Scientist: The target is an EndoU nuclease domain-containing protein from Mycobacterium talmoniae, possibly just one domain of it: MPFTPDNAPKVTDAQLAHILVGKPKKNGWSGGHGFGAGKGKSEFPESWDRTKIRDAIDQVLVQPAEIIRKGSTLYFRASVDGLPLAVRVKGRVHGRVQVWTAYPDLPIE

The starting design is an 84-residue minibinder: GLTEAEMLELELLQLGMDEIRDGHVKNEDDFEETIDILEINHKEEARRAGISKREFKRIMRRVRRTLLRFWKIVRREIRRRKNQ

Here is the predicted structure of the unmutated complex.
């Protein structure tokens, strides 16, 4: 069941920074879906600023085209302005849910 | 009753083990991303629960160590079964 605008989990600034910029690792990179990141991951368009990306994630959670469960994760999927998105959501011990991560739902290659 | 810190540690372990068990962690990069997401997604909550930065770092070190051991077991079993 989709979220309402009032009950949807919100991506934090720290989560969004990780989604877009990511963190260097010793021999790789964690996160990093921003335009031009070049980490072999799907990338958000250059024209999408952080506000647009946050709004798009909220839209997917409220108006998903599909919701798929894999183990403990729910995948909310929808296209926003022509970009297919996936938002991963996980349950918490206290019965609330959280955004795990999000990315353009595009084939890598 | 468990303390706030103990409850948080158990939740972090459960979330991380679920990622590994569900097949989301295929290589070292995925493992490191899982650890980073766990830390990023829970740092502010830990602070609000009265868990100090120092204590949260200790929790994350224990969680990482346990998850690495778990992943090595899972990875070894996958390789063993593929070699049959």

Where does it sit?

Colleague: Its first two helices and their connecting loop lie across target strands carrying Tyr75, Arg88, Lys90, Arg92 and Trp100. The second helix also reaches the target's helix at Gln15 and His18, and its loop from Lys23 to Gly31. All structures and binding effects here are computed by a model, not measured.

Scientist: Each step mutates the working design, the best binder so far. In the second helix, Asn41 hydrogen-bonds to the target's Gln15 and Val99 backbone. What does Asn41→Asp do?

Colleague: It is expected to hurt, so Asn stays. Asp trades those bonds for one to the target's Gln98. It lacks the amide's donor group, and its charge may be uncomfortable here.

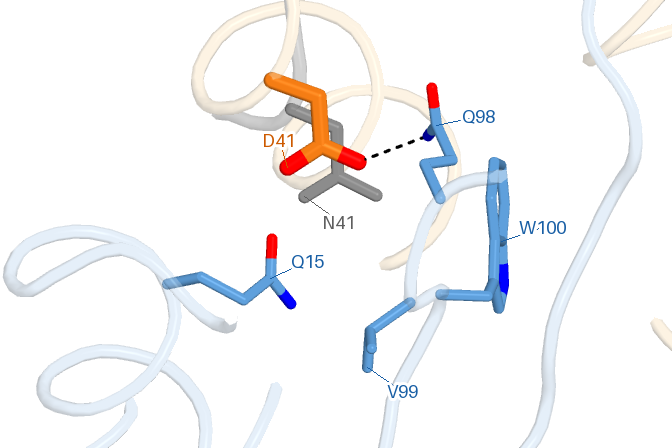
Asn41→Asp, with the old side chain gray, the new one orange, and target Gln15, Gln98, Val99 and Trp100 blue. The close-ups each come from a single predicted structure, whose polar contacts are dashed; the text goes by what most predictions agree on, which may be fewer bonds.

Scientist: Thr34, on the same helix, only grazes the target's Trp100. And Thr34→Arg?

Colleague: That is predicted to weaken binding greatly and is dropped. Arg lands near the target's Arg88, so repulsion is a likely cause.

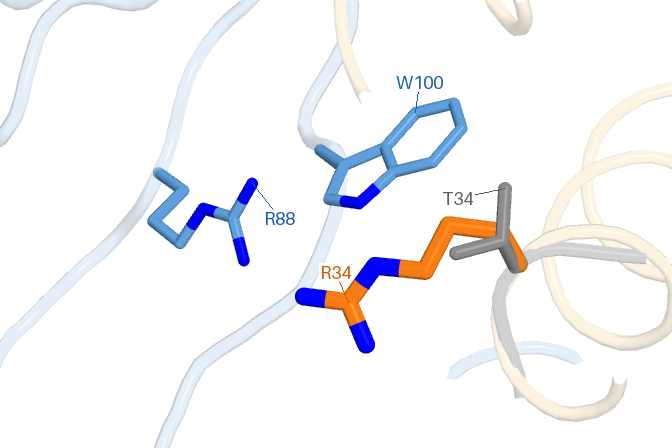
Thr34→Arg with target Arg88 and Trp100.

Scientist: Next come Ile37→Leu, Asn41→Met and His42→Asp together. Ile37 rests against the target's His18, Trp100 and Thr101, Asn41 has its hydrogen bonds, and His42 skims target Arg92 and Gln98.

Colleague: Predicted binding is about the same, and none is kept. Leu preserves Ile's contacts, Met lies against target Gln98 and Trp100, and Asp pairs with Arg92 while binder Glu45 switches to target Arg96. Gains and losses may cancel.

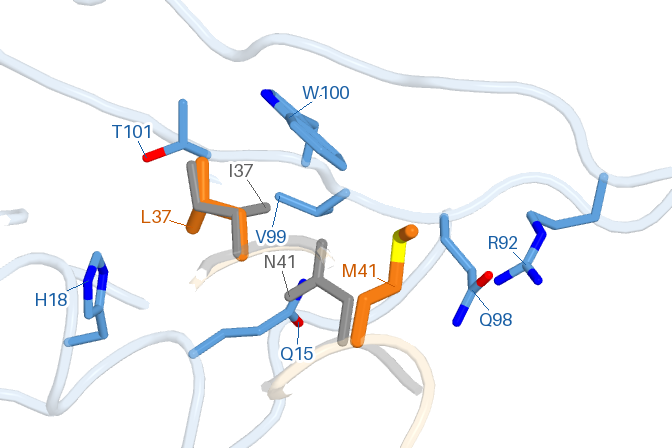
Asn41→Met and Ile37→Leu with target Gln15, His18, Gln98, Trp100 and Thr101.

Scientist: Early in the second helix, Asp29 has only slight contact with the target's Asn27 and Gly28. What about Asp29→Asn?

Colleague: This variant is predicted to bind more tightly and becomes the working design. Asn settles against Gly28, perhaps because a neutral amide approaches the loop's backbone more easily than a carboxylate.

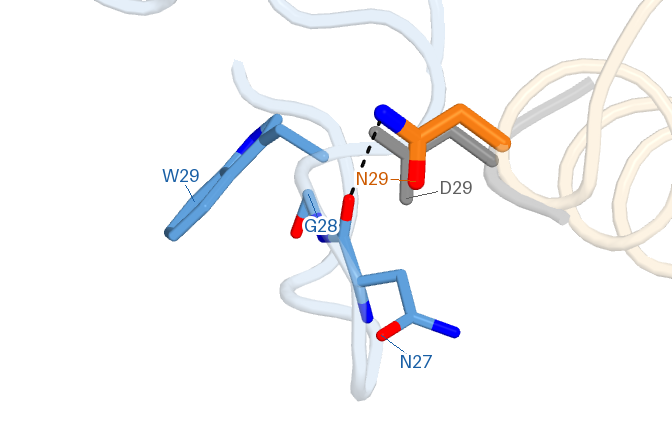
Asp29→Asn with target Asn27, Gly28 and Trp29.

Scientist: Leu38, also in that helix, leans on the target's Trp100. How does Leu38→Gln fare?

Colleague: It is predicted to weaken binding, so Leu remains. Gln still reaches Trp100, but a polar amide probably suits the ring less well. Binder Glu33 also loses its bond to the target's Gly31 backbone.

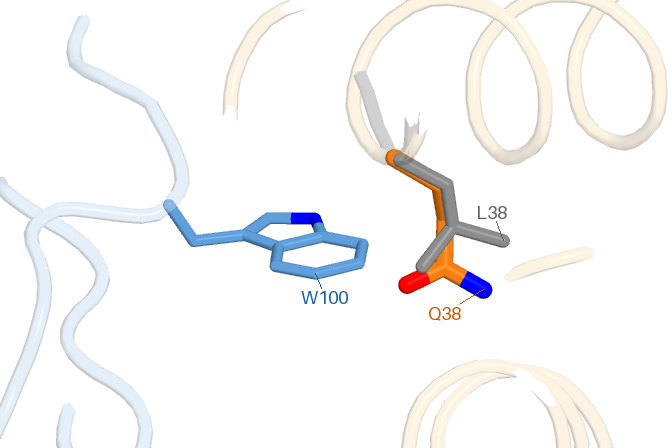
Leu38→Gln with target Trp100.

Scientist: Now Asp18→Phe, Glu33→Asp and His42→Phe. First-helix Asp18 touches the target's Ser72. Glu33 meets target Ser30 and Gly31 and forms a salt bridge with Lys41, while His42 hardly makes contact.

Colleague: The set is expected to hurt badly and is discarded. No reliable bound arrangement emerges. Asp may be too short to replace Glu33, but any of the mutations could be responsible.

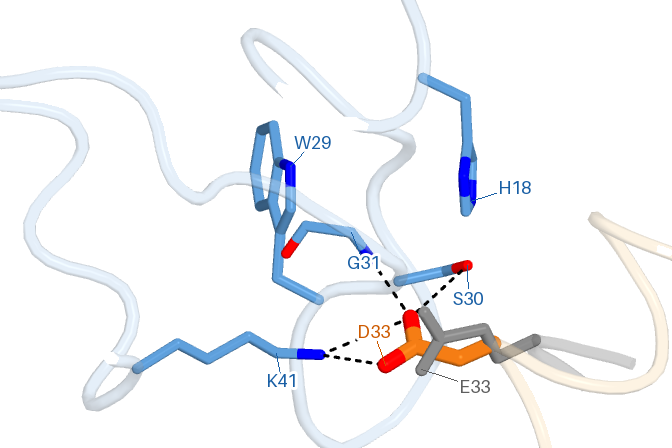
Glu33→Asp with target Ser30, Gly31 and Lys41.

Scientist: What about Asp18→Ala, Leu38→Lys and Glu45→Asp? Asp18 touches target Ser72, Leu38 meets Trp100, and Glu45, in the second helix, pairs with Arg92 and Arg96.

Colleague: The variant is predicted to bind far more weakly and is set aside. The model cannot place it with confidence. Lys beside Trp100 on a positive surface is one suspect, though the effects cannot be separated.

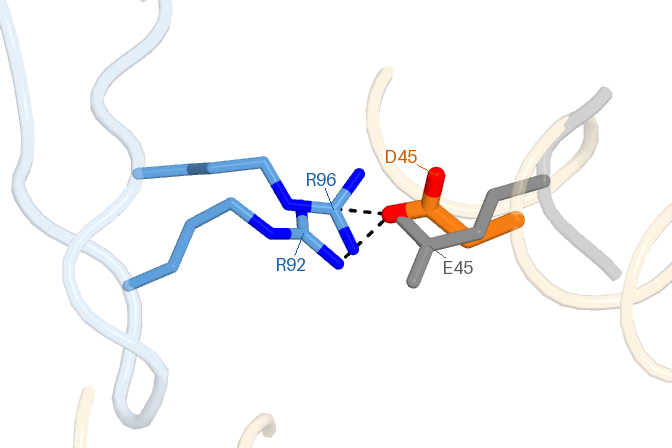
Glu45→Asp with target Arg92 and Arg96.

Scientist: Second-helix Asp36 forms a salt bridge with the target's Lys25 and a hydrogen bond to its Ser30. Does Asp36→Glu change much?

Colleague: It is expected to hurt, so Asp stays. Glu pairs with both Lys23 and Lys25 on the target but loses the Ser30 hydrogen bond. The shorter side chain's fit may matter more than extra charge pairing.

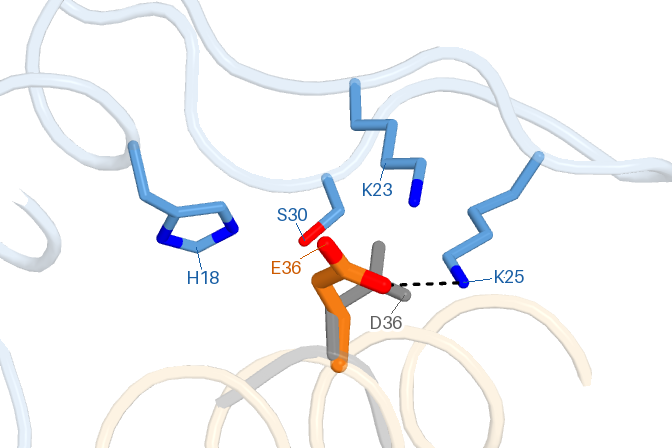
Asp36→Glu with target Lys23, Lys25 and Ser30.

Scientist: Then Asp36→Leu, Glu39→Asp and Asn41→Thr. Asp36 holds target Lys25 and Ser30, Glu39 has no lasting contact, and Asn41 meets Gln15, Gln98 and Val99.

Colleague: Together they are predicted to weaken binding severely, and none carries forward. There is no trustworthy complex to inspect. Disturbing both polar anchors is a plausible cause, with no single mutation isolated.

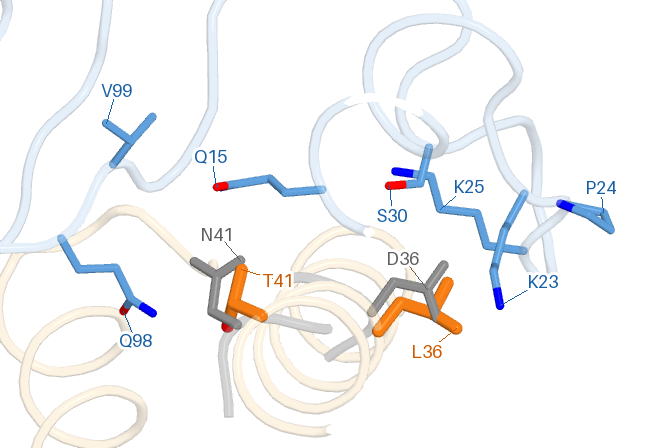
Asn41→Thr and Asp36→Leu with target Gln15, Lys25, Ser30 and Val99.

Scientist: In the first helix, Glu11 pairs with the target's Arg92 and hydrogen-bonds to its Val93 backbone. What happens with Glu11→Asn?

Colleague: It is expected to make little difference, and Glu is retained. Asn keeps only the backbone bond, suggesting that this salt bridge is dispensable.

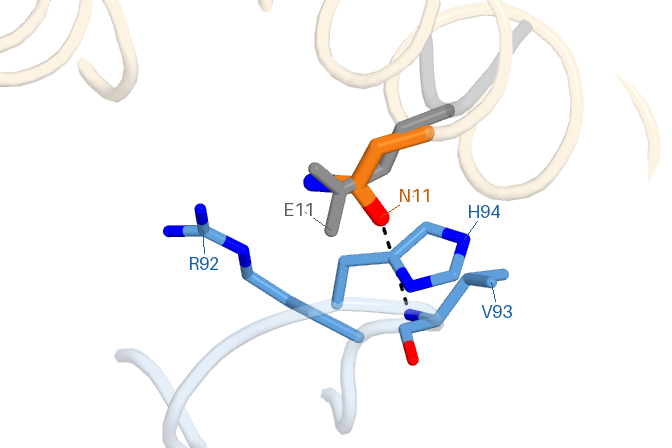
Glu11→Asn with target Arg92, Val93 and His94.

Scientist: Further along, Glu19 forms salt bridges with the target's Arg88 and Lys90 and hydrogen-bonds to Thr73 and Trp100. And Glu19→Lys?

Colleague: Binding is predicted to be far weaker, so Glu stays. No dependable binding mode is found. The reversal probably replaces attraction to those basic residues with repulsion.

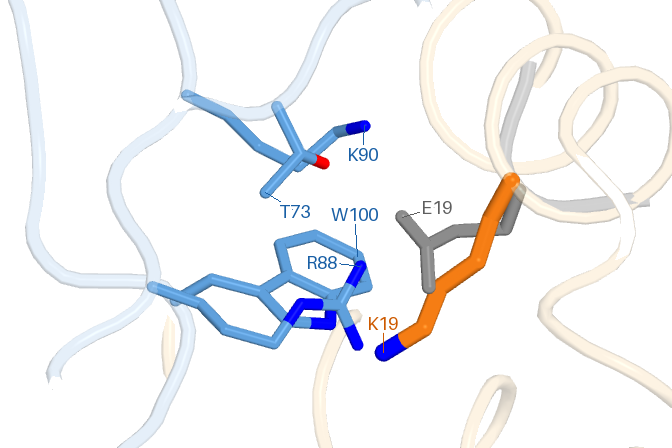
Glu19→Lys, laid onto the earlier design's pose, with target Thr73, Arg88, Lys90 and Trp100.

Scientist: This step combines Gly1→Ser, Leu10→Lys and His24→Phe. The first two make no steady target contact. His24, in the connecting loop, lies against target Lys70, Tyr75 and Arg88 and hydrogen-bonds to Tyr75.

Colleague: The combination is predicted to strengthen binding, and all three join the working design. Ser1 and Lys10 stay clear of the target. Phe loses the hydrogen bond but keeps the packing and adds target Thr73. Its ring may suit Tyr75 and the long stems of Lys70 and Arg88, although it is never tested alone.

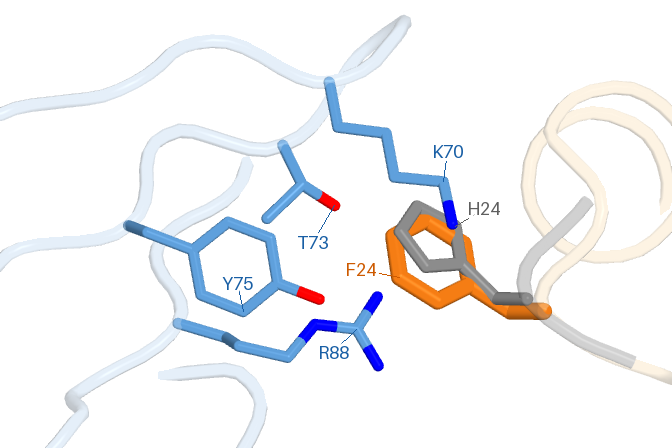
His24→Phe with target Lys70, Thr73, Tyr75 and Arg88.

Scientist: Thr66, in the third helix, has no regular target contact. What does Thr66→Val do?

Colleague: Predicted binding hardly changes, and it is not adopted. Val is also away from the interface.

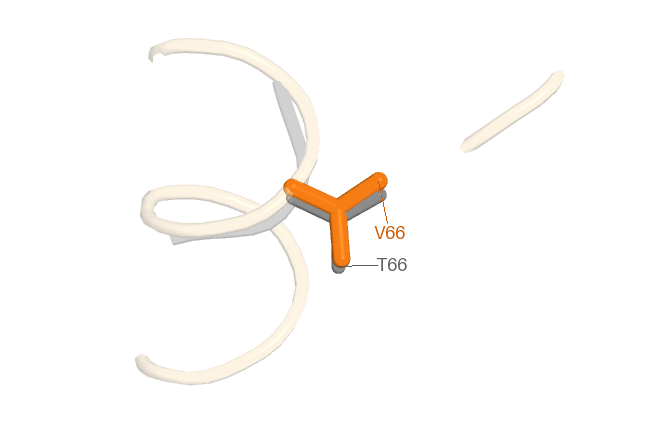
Thr66→Val, with no target residue close enough to draw.

Scientist: And Ile78→Arg, in the same helix and likewise out of contact?

Colleague: It is expected neither to help nor to hurt appreciably, so Ile remains. The new charge is probably too distant to matter.

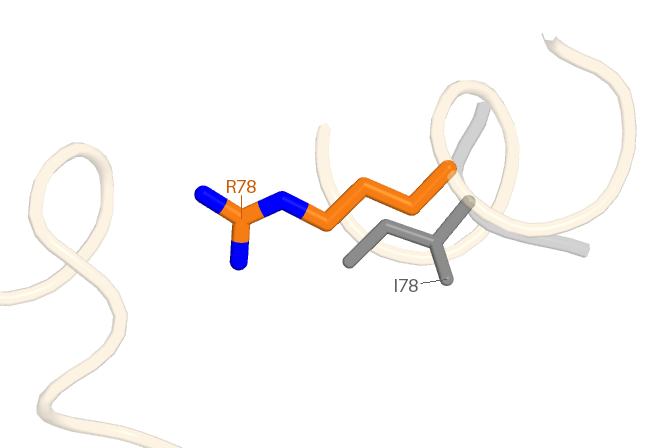
Ile78→Arg, with no target residue near enough to show.

Scientist: Glu45 now pairs with the target's Arg92. How about Glu45→Lys?

Colleague: That variant is predicted to bind more weakly and is dropped. Lys merely brushes target Arg96, and binder Glu11 loses its hold on Arg92 and Val93. Removing the acid beside these arginines likely contributes.

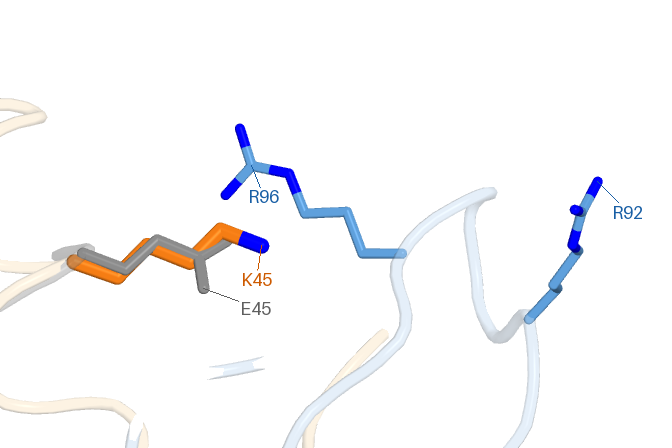
Glu45→Lys with target Arg92 and Arg96.

Scientist: Back to Leu38, resting on the target's Trp100. What about Leu38→Ile?

Colleague: It is expected to help and enters the working design. Ile still meets Trp100, binder Leu15 now joins it there, and binder His42 hydrogen-bonds to target Gln98. Given the Gln result, this position seems to favor a nonpolar side chain, with Ile's branching perhaps fitting better.

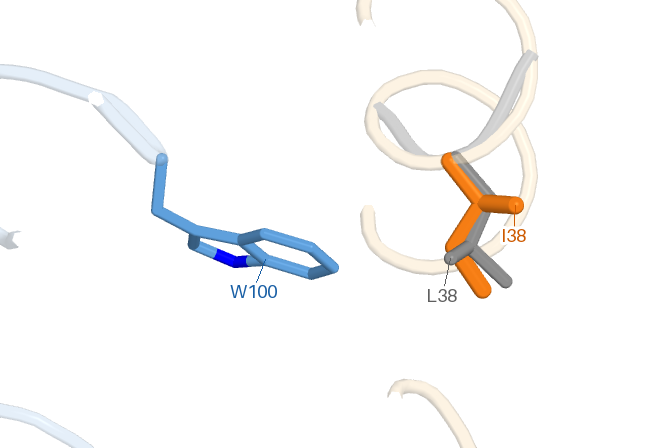
Leu38→Ile with target Trp100.

Scientist: Asn29 now touches the target's Gly28 and hydrogen-bonds to its Trp29 backbone. What does reverting with Asn29→Asp do?

Colleague: The reversion is predicted to weaken binding, so Asn stays. Asp loses that bond and scarcely reaches the loop, and binder Glu28 loses its bond to target Asn27. This supports the earlier preference for an amide.

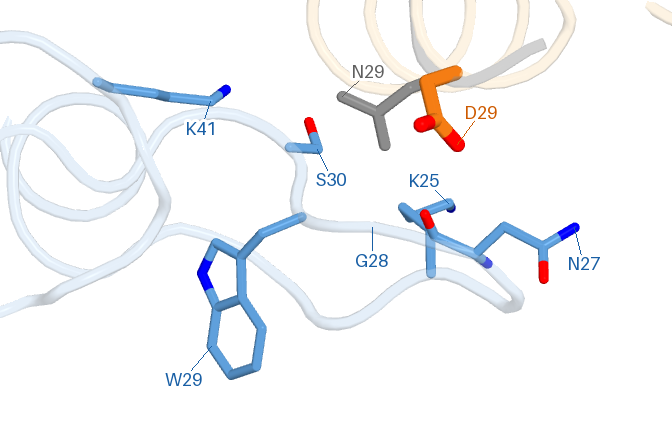
Asn29→Asp with target Asn27, Gly28 and Trp29.

Scientist: And Glu45→Gln, where the acid pairs with target Arg92?

Colleague: It is expected to hurt and is not kept. Gln is similar in size but finds no stable contact. Since both Gln and Lys fall short, the negative charge seems to be what counts.

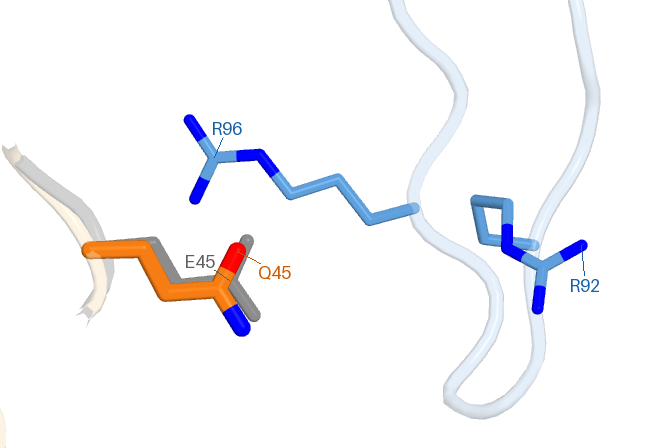
Glu45→Gln with target Arg92 and Arg96.

Scientist: Which design comes out best?

Colleague: The one carrying Gly1→Ser, Leu10→Lys, His24→Phe, Asp29→Asn and Leu38→Ile. It is predicted to bind far more tightly than the start, with a confidently modelled interface.

Its sequence is: SLTEAEMLEKELLQLGMDEIRDGFVKNENDFEETIDIIEINHKEEARRAGISKREFKRIMRRVRRTLLRFWKIVRREIRRRKNQ

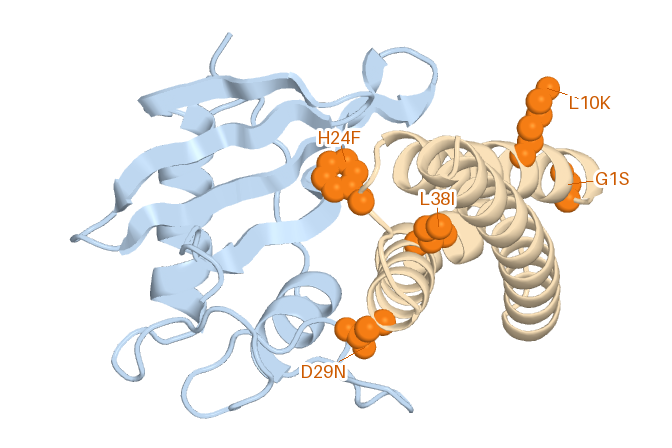
The final complex, with the target pale blue, the binder pale orange and side chains that differ from the start as orange spheres.

Scientist: So what does this target want from a binder?

Colleague: The predictions favor acids facing its basic residues: binder Glu19 at target Arg88 and Lys90, Glu45 at Arg92, and the short Asp36 at Lys25 and Ser30. Glu33 also pairs with target Lys41, though it is never changed alone.

They favor nonpolar packing around the target's Trp100, from binder Leu15, Ile37 and Ile38, and probably Phe24 against target Tyr75. Near the target's backbone, binder positions 29 and 41 do better with Asn than Asp. Positions 11, 66 and 78 tolerate the substitutions tried.

They argue against positive charge at binder positions 19, 34 and 45, a polar side chain at 38, and lengthening Asp36 to Glu.